# A nanobody against the SynChlorMet cassette protein ScmD

## The ScmD surface

The nanobody covers a patch of the SynChlorMet cassette protein ScmD where helices meet strands and loops, mixing hydrophobic side chains with acidic ones. Every structure and binding effect described here is computed, and none has been measured.

Target sequence (possibly a single domain): MIKSEDKPVRNEMLVLREEFDDWAILFDPDTGEGFGLNPVSVFVWKHLDGQNTMTEITKKVLAHFDETPENAHDEINEFVENLLKKGYAGYET

Starting nanobody: EVQLVESGGGLVQPGGSLRLSCVGSGRVISTHIIGWYRQAPGQEPEFLARIKYRGRTEYADSVKGRFTISRDLAKSTVYLQMDYLKPEDTAVYYCNAQRFLLGTEAWGQGTQVTVSS

A model of the two together, with the target as the first chain:
Amino acid sequence: MIKSEDKPVRNEMLVLREEFDDWAILFDPDTGEGFGLNPVSVFVWKHLDGQNTMTEITKKVLAHFDETPENAHDEINEFVENLLKKGYAGYET
Amino acid sequence: EVQLVESGGGLVQPGGSLRLSCVGSGRVISTHIIGWYRQAPGQEPEFLARIKYRGRTEYADSVKGRFTISRDLAKSTVYLQMDYLKPEDTAVYYCNAQRFLLGTEAWGQGTQVTVSS
């Protein structure tokens, strides 16, 4: 379970290909799999730099997007946990 | 589990009006973006309107000025008011619920709208 103080970092081997209107595809060149991201998940992905805590990422999302749900924090955590399970993100030592 | 049920479809003459309802389970109407879509046979689904977490609305250009999305949180219901209906509005109308990062979580089963003289 990811914690609020954790500072996840994206796997640099994945290729982010941004499309029109901030949508993107996250491509894994080793497996050939593509993973679609909407504008919010692209924003979160770009903040997985090992320098932002989960709390800070959540705050930045809430500040950047003008309408967010009450459970935004839970959805952000779920998204990042899925990335961790897939090996698309990890932690710095 | 998120569930959505559409109702209010039917047969209407050109120029007429209908109000569709989308009833959502639990707190889905406030925790998701709720959208209306329609699909005619052999066509791709068409976005019509959506209502966001705090009530802001967006419309496709094709229906702007004729369709109005609204909601009643106490009844867990999102409405689509459709005015000045045309035969080309004939389709099955669906609502859906989309999560903030994780995409579409549920579709309703659809309600048929037929505009014919």

On the target, helices contribute Val40, Ser41, Val61 and residues from Ala72 to Asn82. Trp23, Gly36 and Leu37 lie in strands, while Asn38 and the acidic stretch from Asp66 to Asn71 lie in loops. Numbering runs sequentially along each chain and follows no antibody scheme.

Each design is made from, and compared with, the best one so far, called the incumbent. The starting nanobody has no reliably modelled placement on ScmD.

## CDR3 along the helices and strands

The first substitution is p.Arg99Trp in CDR3, where the uncertain starting model gives the arginine no assignable contacts. It is predicted to strengthen binding, and the design becomes the incumbent. The nanobody now settles into place, with the backbone of Trp99 hydrogen-bonded to target Asn38. A backbone bond does not explain the preference for tryptophan, though a rigid ring may help organize the loop.

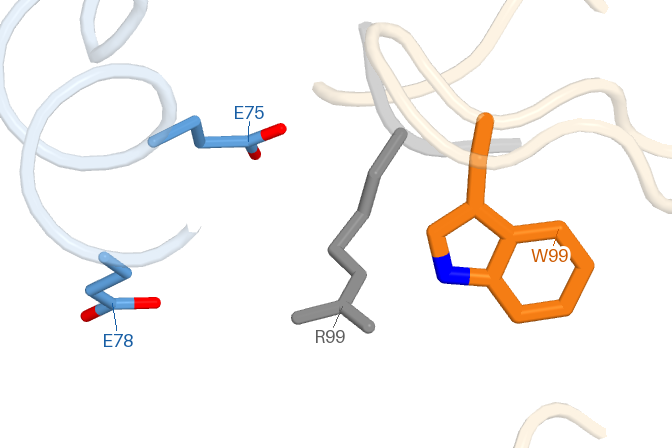
The p.Arg99Trp substitution near Glu75 and Glu78, with the old side chain in gray, the new one in orange and target residues in blue. Each close-up shows one of several predicted models, with close polar atoms joined by dashes; the text follows the consensus of the predictions, so the two can differ.

In p.Leu102Phe, a ring replaces a CDR3 leucine whose backbone bonds to target Asn38. This is expected to hurt, so leucine stays. The ring reaches target Phe79, but the Asn38 bond disappears, as do the bonds from binder Trp99 to Asn38 and from binder Gly103 to target Gly36. In this loop, making room for the ring seems to displace the backbone.

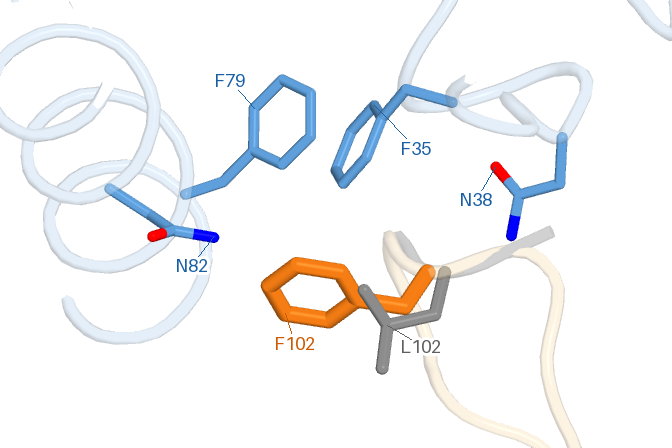
The p.Leu102Phe substitution with target Phe35, Asn38, Phe79 and Asn82.

Binder Phe100 nestles among target Val40, Thr68, Pro69, Ala72, Glu75 and Ile76, and its backbone bonds to Asn38. Enlarging it with p.Phe100Trp is predicted to impair binding severely, and the design is dropped. The model can no longer place the nanobody reliably, perhaps because the indole is too bulky for this pocket.

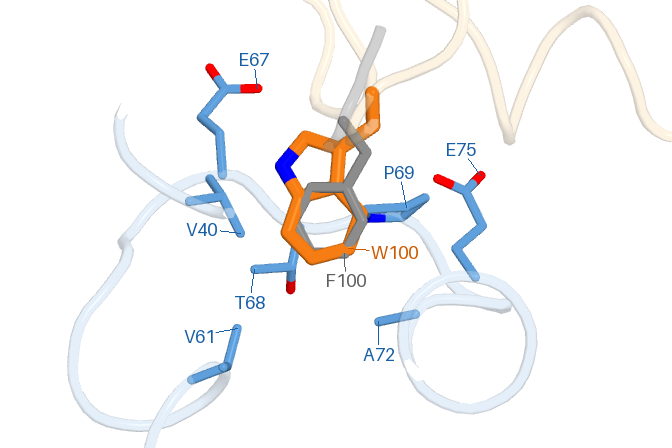
The p.Phe100Trp substitution among target Val40, Val61, Thr68, Pro69, Ala72 and Glu75.

Further along CDR3, p.Thr104Ile replaces a threonine that only grazes target Trp23. The change is predicted to be harmful and is not kept. Isoleucine does rest against Trp23, and binder Trp99 gains contact with target Glu75, while binder Phe100 trades Glu75 for Val61 and Phe65. However, the backbone bonds from Trp99 to target Asn38 and from binder Leu101 to target Ser41 are lost, which may outweigh the added packing.

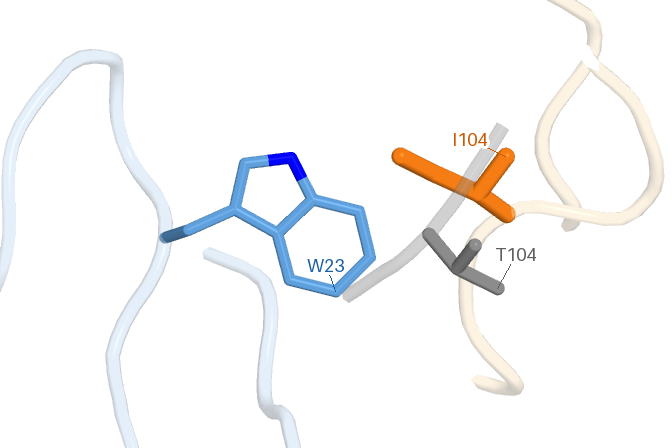
The p.Thr104Ile substitution beside target Trp23.

## The acidic loop and the neighboring helices

In CDR2, Tyr53 lies against target Glu67, Thr68 and Pro69, with a backbone hydrogen bond to Glu67. Its replacement in p.Tyr53Arg is predicted to weaken binding greatly, and tyrosine is retained. The complex becomes uncertain. A positive charge might seem suited to an acidic loop, but it apparently cannot stand in for the ring.

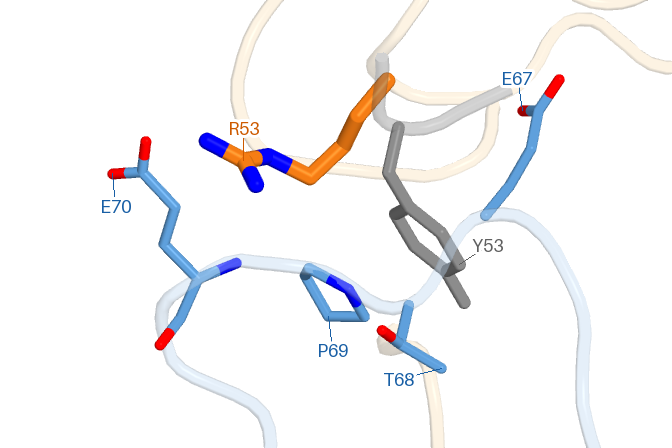
The p.Tyr53Arg substitution by target Glu67, Thr68, Pro69 and Glu70.

The double substitution p.Leu101Asn/p.Gly103Pro returns to CDR3. Leu101 touches target Val40, Ser41, Glu75, Ile76 and Phe79 and bonds to Ser41 through its backbone, while Gly103 shares a backbone hydrogen bond with target Gly36. The pair is expected to hurt badly and is discarded. No dependable placement remains. Asparagine brings a polar group to a largely hydrophobic site, and proline constrains the backbone and lacks an amide hydrogen, so either could be responsible.

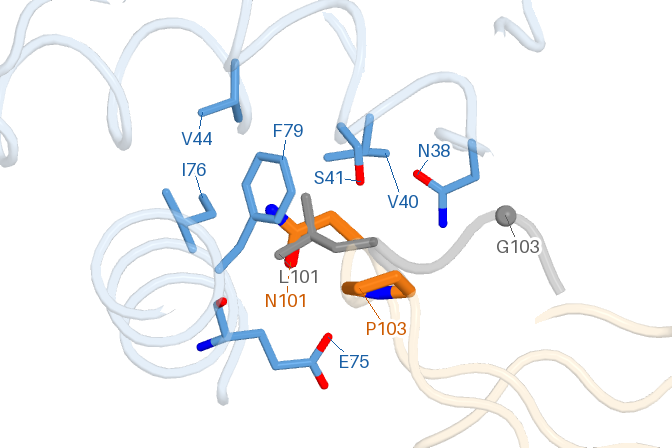
The p.Leu101Asn/p.Gly103Pro design with target Asn38, Val40, Ser41, Glu75, Ile76 and Phe79.

With p.Tyr53Met, a flexible, uncharged chain replaces the ring lying along target Glu67 to Pro69. The substitution is predicted to be very harmful, and the incumbent stands. The binding mode is again unresolved, which suggests that hydrophobicity alone is not enough here.

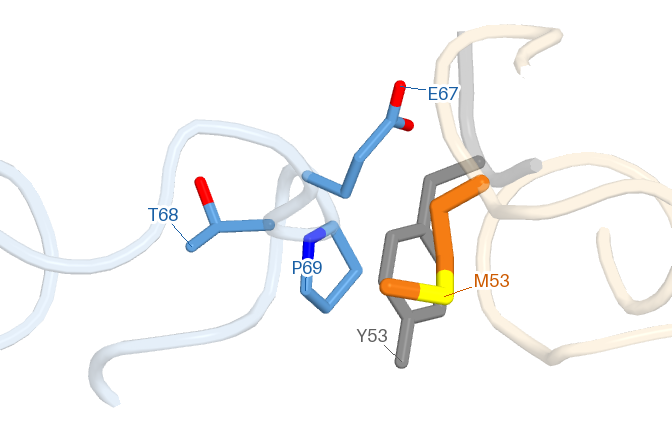
The p.Tyr53Met substitution by target Glu67, Thr68 and Pro69.

The substitution p.Phe100Leu shrinks the side chain held between target Val40, Pro69, Ala72 and their neighbors. It is predicted to impair binding sharply and goes no further. The nanobody loses its defined position, as it does with tryptophan. The pocket therefore seems closely matched to the size and shape of a phenyl ring.

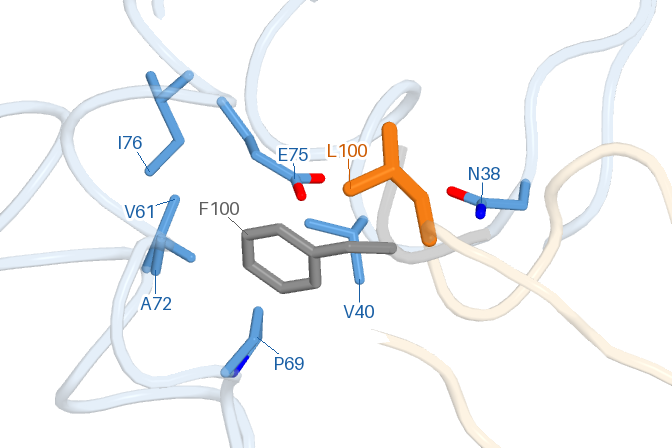
The p.Phe100Leu variant laid onto the earlier design's pose, among target Val40, Val61, Pro69, Ala72 and Ile76.

## CDR3 around target Asn38

Binder Gly103 meets the target through its backbone bond to Gly36. Adding a methyl group with p.Gly103Ala is predicted to be helpful, and this design takes over as incumbent. The Gly36 bond is no longer seen, but alanine fits against target Trp23, Gly36, Leu37 and Asn38. It probably fills a small gap and may also make the loop less flexible.

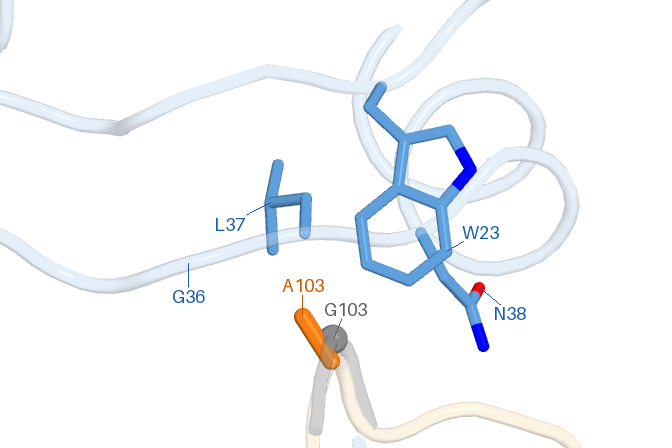
The p.Gly103Ala substitution against target Trp23, Gly36, Leu37 and Asn38.

In p.Leu101Val, a shorter side chain replaces the leucine that touches target Val40, Ser41, Glu75, Ile76 and Phe79 and bonds to Ser41. The substitution is expected to help and is carried forward. Valine keeps those contacts and adds backbone bonds to target Asn38 and Glu75.

Its neighbors adjust as well. Binder Phe100 gains a backbone bond to Glu75 but loses packing against Glu75 and Ile76, and binder Trp99 gives up its Asn38 bond. Binder Leu102 reaches target Phe79, and binder Thr31 meets target Asn71. Branching at the β-carbon may favor a backbone shape that bonds better to this surface.

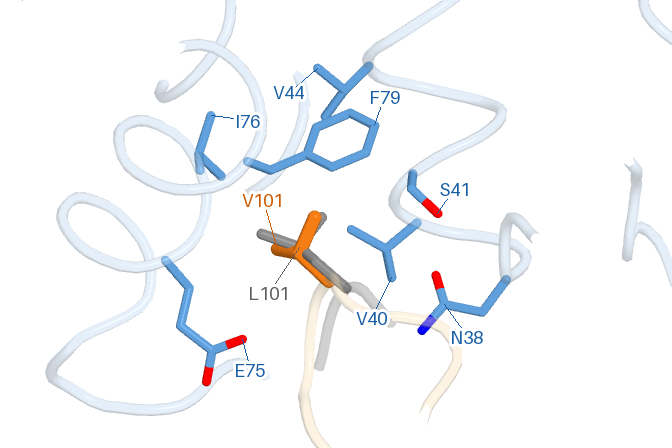
The p.Leu101Val substitution with target Asn38, Val40, Ser41, Glu75, Ile76 and Phe79.

## The rim of the interface, from Glu67 to Asn82

The design p.Ser30Thr/p.Leu102Phe changes CDR1 and CDR3 together. Ser30 just brushes target Pro69, while Leu102 bonds to target Asn38 through its backbone and leans on Phe79. The combination is predicted to improve binding and becomes the incumbent.

Thr30 hydrogen-bonds to target Glu70. Phe102 keeps the Asn38 bond, adds a backbone bond to Glu75 and spreads over Glu75, Glu78, Phe79 and Asn82, although binder Tyr53 loses its bond to target Glu67. Neither substitution can be credited separately. Since p.Leu102Phe alone is expected to hurt in the earlier loop, Val101 and Ala103 may now accommodate the ring, or Thr30 may supply the gain.

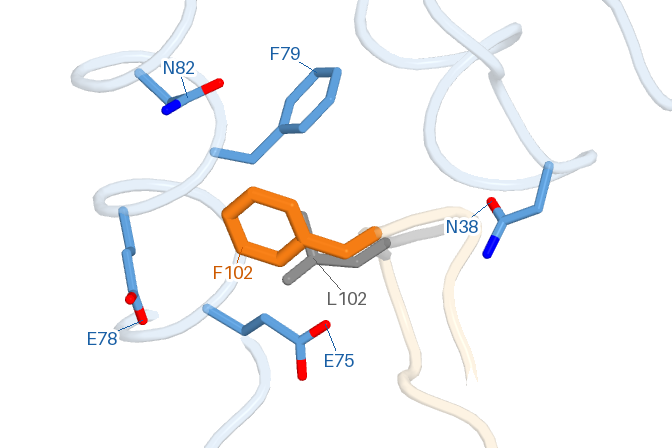
The p.Leu102Phe substitution with target Asn38, Glu75, Glu78, Phe79 and Asn82.

Next, p.Tyr53Phe removes the hydroxyl from the ring resting on target Glu67, Thr68 and Pro69. It is predicted to be harmless but no real improvement, so tyrosine stays. Phenylalanine keeps the same packing and restores the backbone bond to Glu67. The hydroxyl appears dispensable.

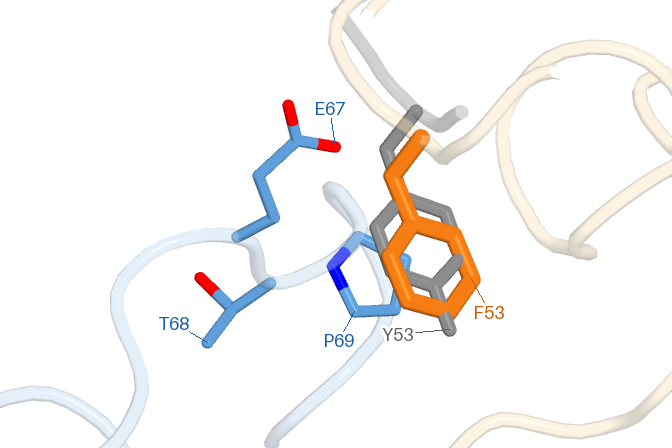
The p.Tyr53Phe substitution by target Glu67, Thr68 and Pro69.

Binder Glu105 in CDR3 has no lasting contact with the target. Shortening it with p.Glu105Asp is expected to make little difference, and the incumbent is unchanged. Aspartate also stays clear of ScmD and carries the same charge, which probably accounts for the result.

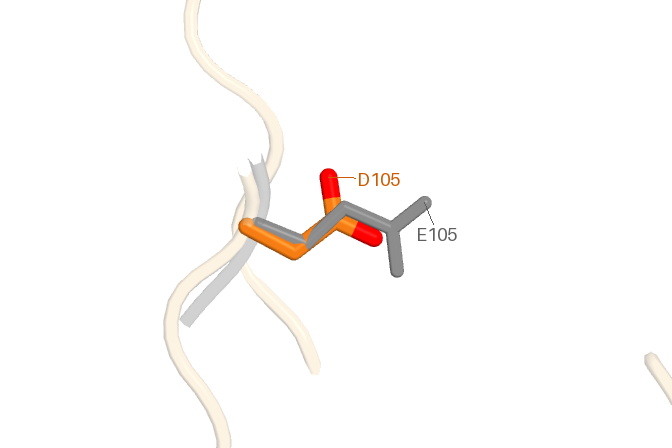
The p.Glu105Asp substitution, with no target residue close enough to be drawn.

## The helical face

The substitution p.Val101Ile adds a carbon to the valine that sits among target Val40, Ser41, Glu75, Ile76 and Phe79, with backbone bonds to Asn38, Ser41 and Glu75. Binding is predicted to stay about the same, and valine is kept. Isoleucine, also β-branched, preserves these contacts and reaches target Val44, while binder Tyr53 regains its Glu67 bond. Losses may offset this: binder Trp99 leaves target Glu75, and binder Phe102 loses its Glu75 bond and its contact with Asn82.

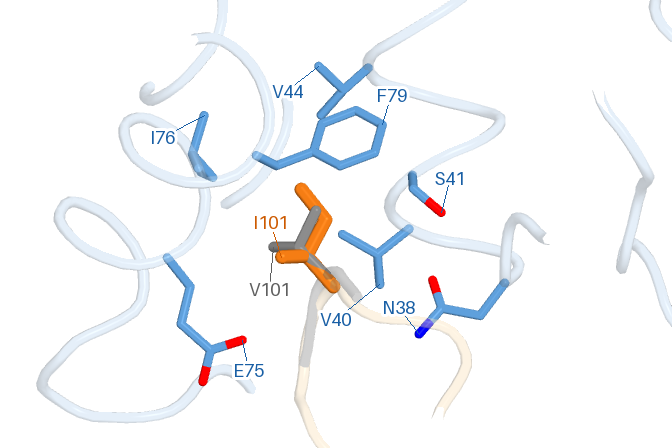
The p.Val101Ile substitution with target Val40, Ser41, Val44, Glu75, Ile76 and Phe79.

Binder Phe102 covers target Glu75, Glu78, Phe79 and Asn82, with backbone bonds to Asn38 and Glu75. Exchanging it through p.Phe102Asn is predicted to weaken binding greatly, and the design is set aside. Asparagine retains only the Asn38 bond. Binder Val101 loses its own Asn38 bond, and binder Thr31 and Trp99 part from target Glu70 and Glu75, respectively. A small polar side chain probably cannot cover the helix well enough to steady the interface.

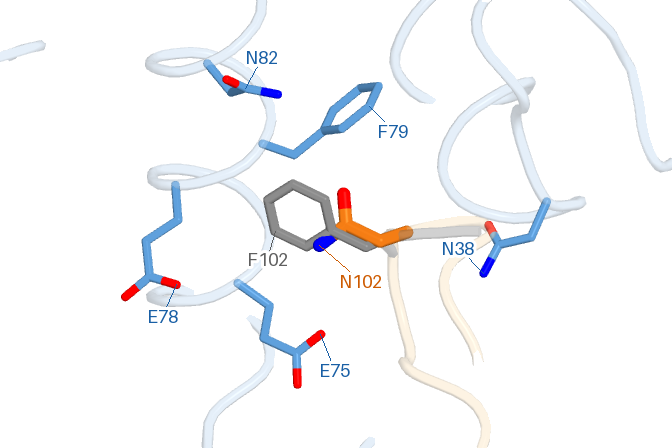
The p.Phe102Asn substitution with target Asn38, Glu75, Glu78, Phe79 and Asn82.

## CDR2 and CDR3 across the site

In CDR2, p.Arg54Gln removes the charge of an arginine that skims target Asp66, Glu67 and Thr68. The effect is predicted to be neutral, and the substitution is not adopted. Glutamine touches Glu67 and bonds to the Thr68 backbone, and binder Arg56 also meets Glu67. These contacts may simply balance a lost attraction to the acidic loop.

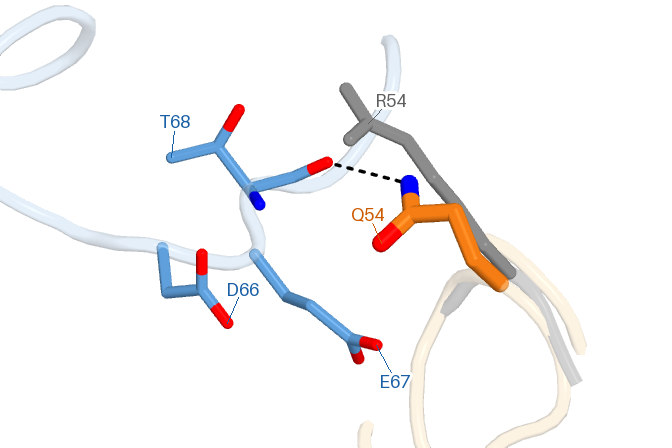
The p.Arg54Gln substitution by target Asp66, Glu67 and Thr68.

The pair p.Tyr53Lys/p.Trp99Val replaces the ring on target Glu67 to Pro69 and the ring touching target Glu75. It is expected to hurt severely, so both rings remain. The model finds no trustworthy arrangement for the complex. Losing Tyr53 could be enough, given the arginine and methionine designs, but the share of each substitution is unknown.

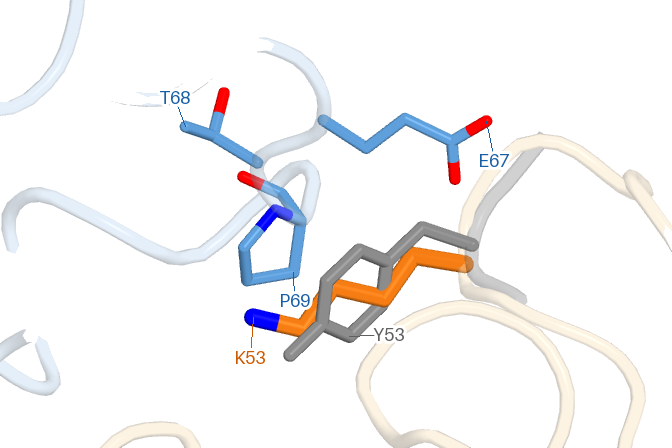
The p.Tyr53Lys substitution laid onto the earlier design's pose, by target Glu67, Thr68 and Pro69.

With p.Val101Gly, the binder gives up the side chain wedged between target Val40, Ser41, Glu75, Ile76 and Phe79. This is predicted to be highly harmful and is rejected. The nanobody no longer docks convincingly. Glycine presumably leaves a cavity and loosens the backbone that bonds to target Asn38, Ser41 and Glu75.

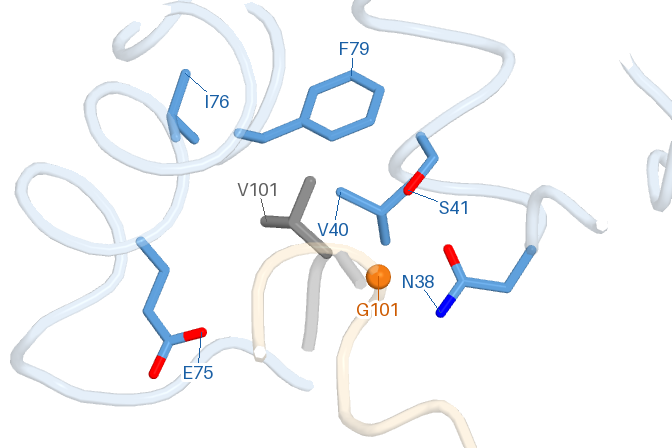
The p.Val101Gly substitution with target Asn38, Val40, Ser41, Glu75, Ile76 and Phe79.

The substitution p.Tyr53Leu puts a branched aliphatic group in place of the ring against target Glu67, Thr68 and Pro69. It is predicted to impair binding, and the incumbent holds. Leucine touches the same residues and forms the backbone bond to Glu67, but binder Thr30 and Thr31 both lose hold of target Glu70. A flat ring may be better at keeping the target loop aligned with CDR1.

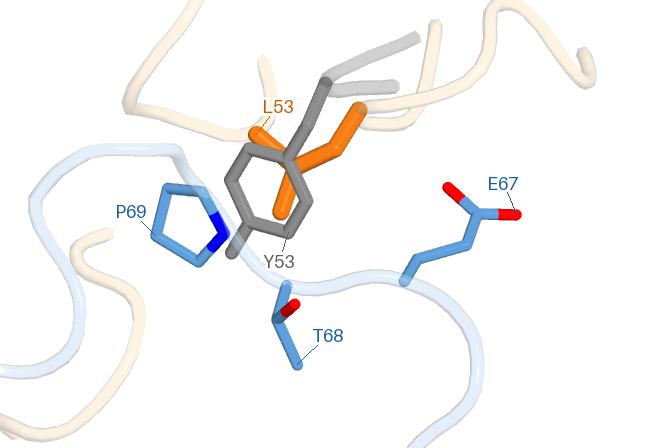
The p.Tyr53Leu substitution by target Glu67, Thr68 and Pro69.

## The whole interface

The best design overall carries p.Ser30Thr/p.Arg99Trp/p.Leu101Val/p.Leu102Phe/p.Gly103Ala. It is predicted to bind far better than the starting nanobody, and its interface is modelled with confidence.

Final nanobody: EVQLVESGGGLVQPGGSLRLSCVGSGRVITTHIIGWYRQAPGQEPEFLARIKYRGRTEYADSVKGRFTISRDLAKSTVYLQMDYLKPEDTAVYYCNAQWFVFATEAWGQGTQVTVSS

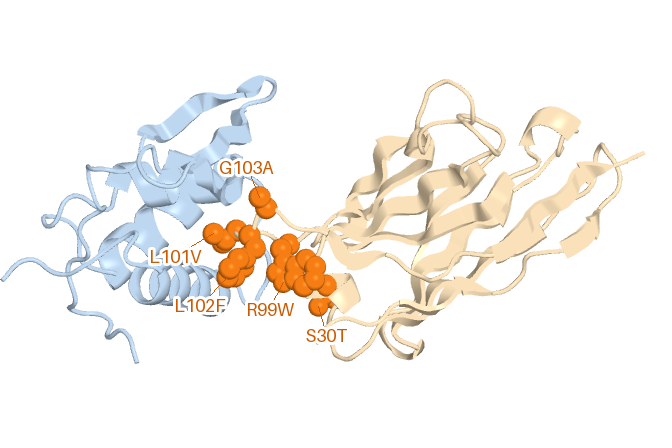
The final complex, with the target in pale blue, the binder in pale orange and side chains that differ from the start as orange spheres.

The predictions favor an interface carried by binder positions 99 to 103, whose backbone bonds to target Asn38, Ser41 and Glu75. Position 100 needs phenylalanine for the pocket lined by target Val40, Val61, Thr68, Pro69 and Ala72. Position 101 suits valine or isoleucine against target Val40, Ile76 and Phe79. Tryptophan is preferred to arginine at 99, and alanine to glycine at 103. Phenylalanine serves at 102 in the company of Thr30, Val101 and Ala103.

Along the acidic target loop, the models favor tyrosine or phenylalanine at binder position 53, with binder Lys52 also touching Glu67. Target Glu70 is held by a salt bridge from binder Arg27, a hydrogen bond from Thr30 and packing from Thr31. Binder positions 54 and 105 tolerate the substitutions tried.

The predictions argue against nonaromatic residues at 53, resizing the side chain at 100, glycine at 101, asparagine at 102 and isoleucine at 104. They also disfavor combining Asn101 with Pro103. Added hydrophobic contact appears most useful when CDR3 keeps its network of backbone hydrogen bonds to the target.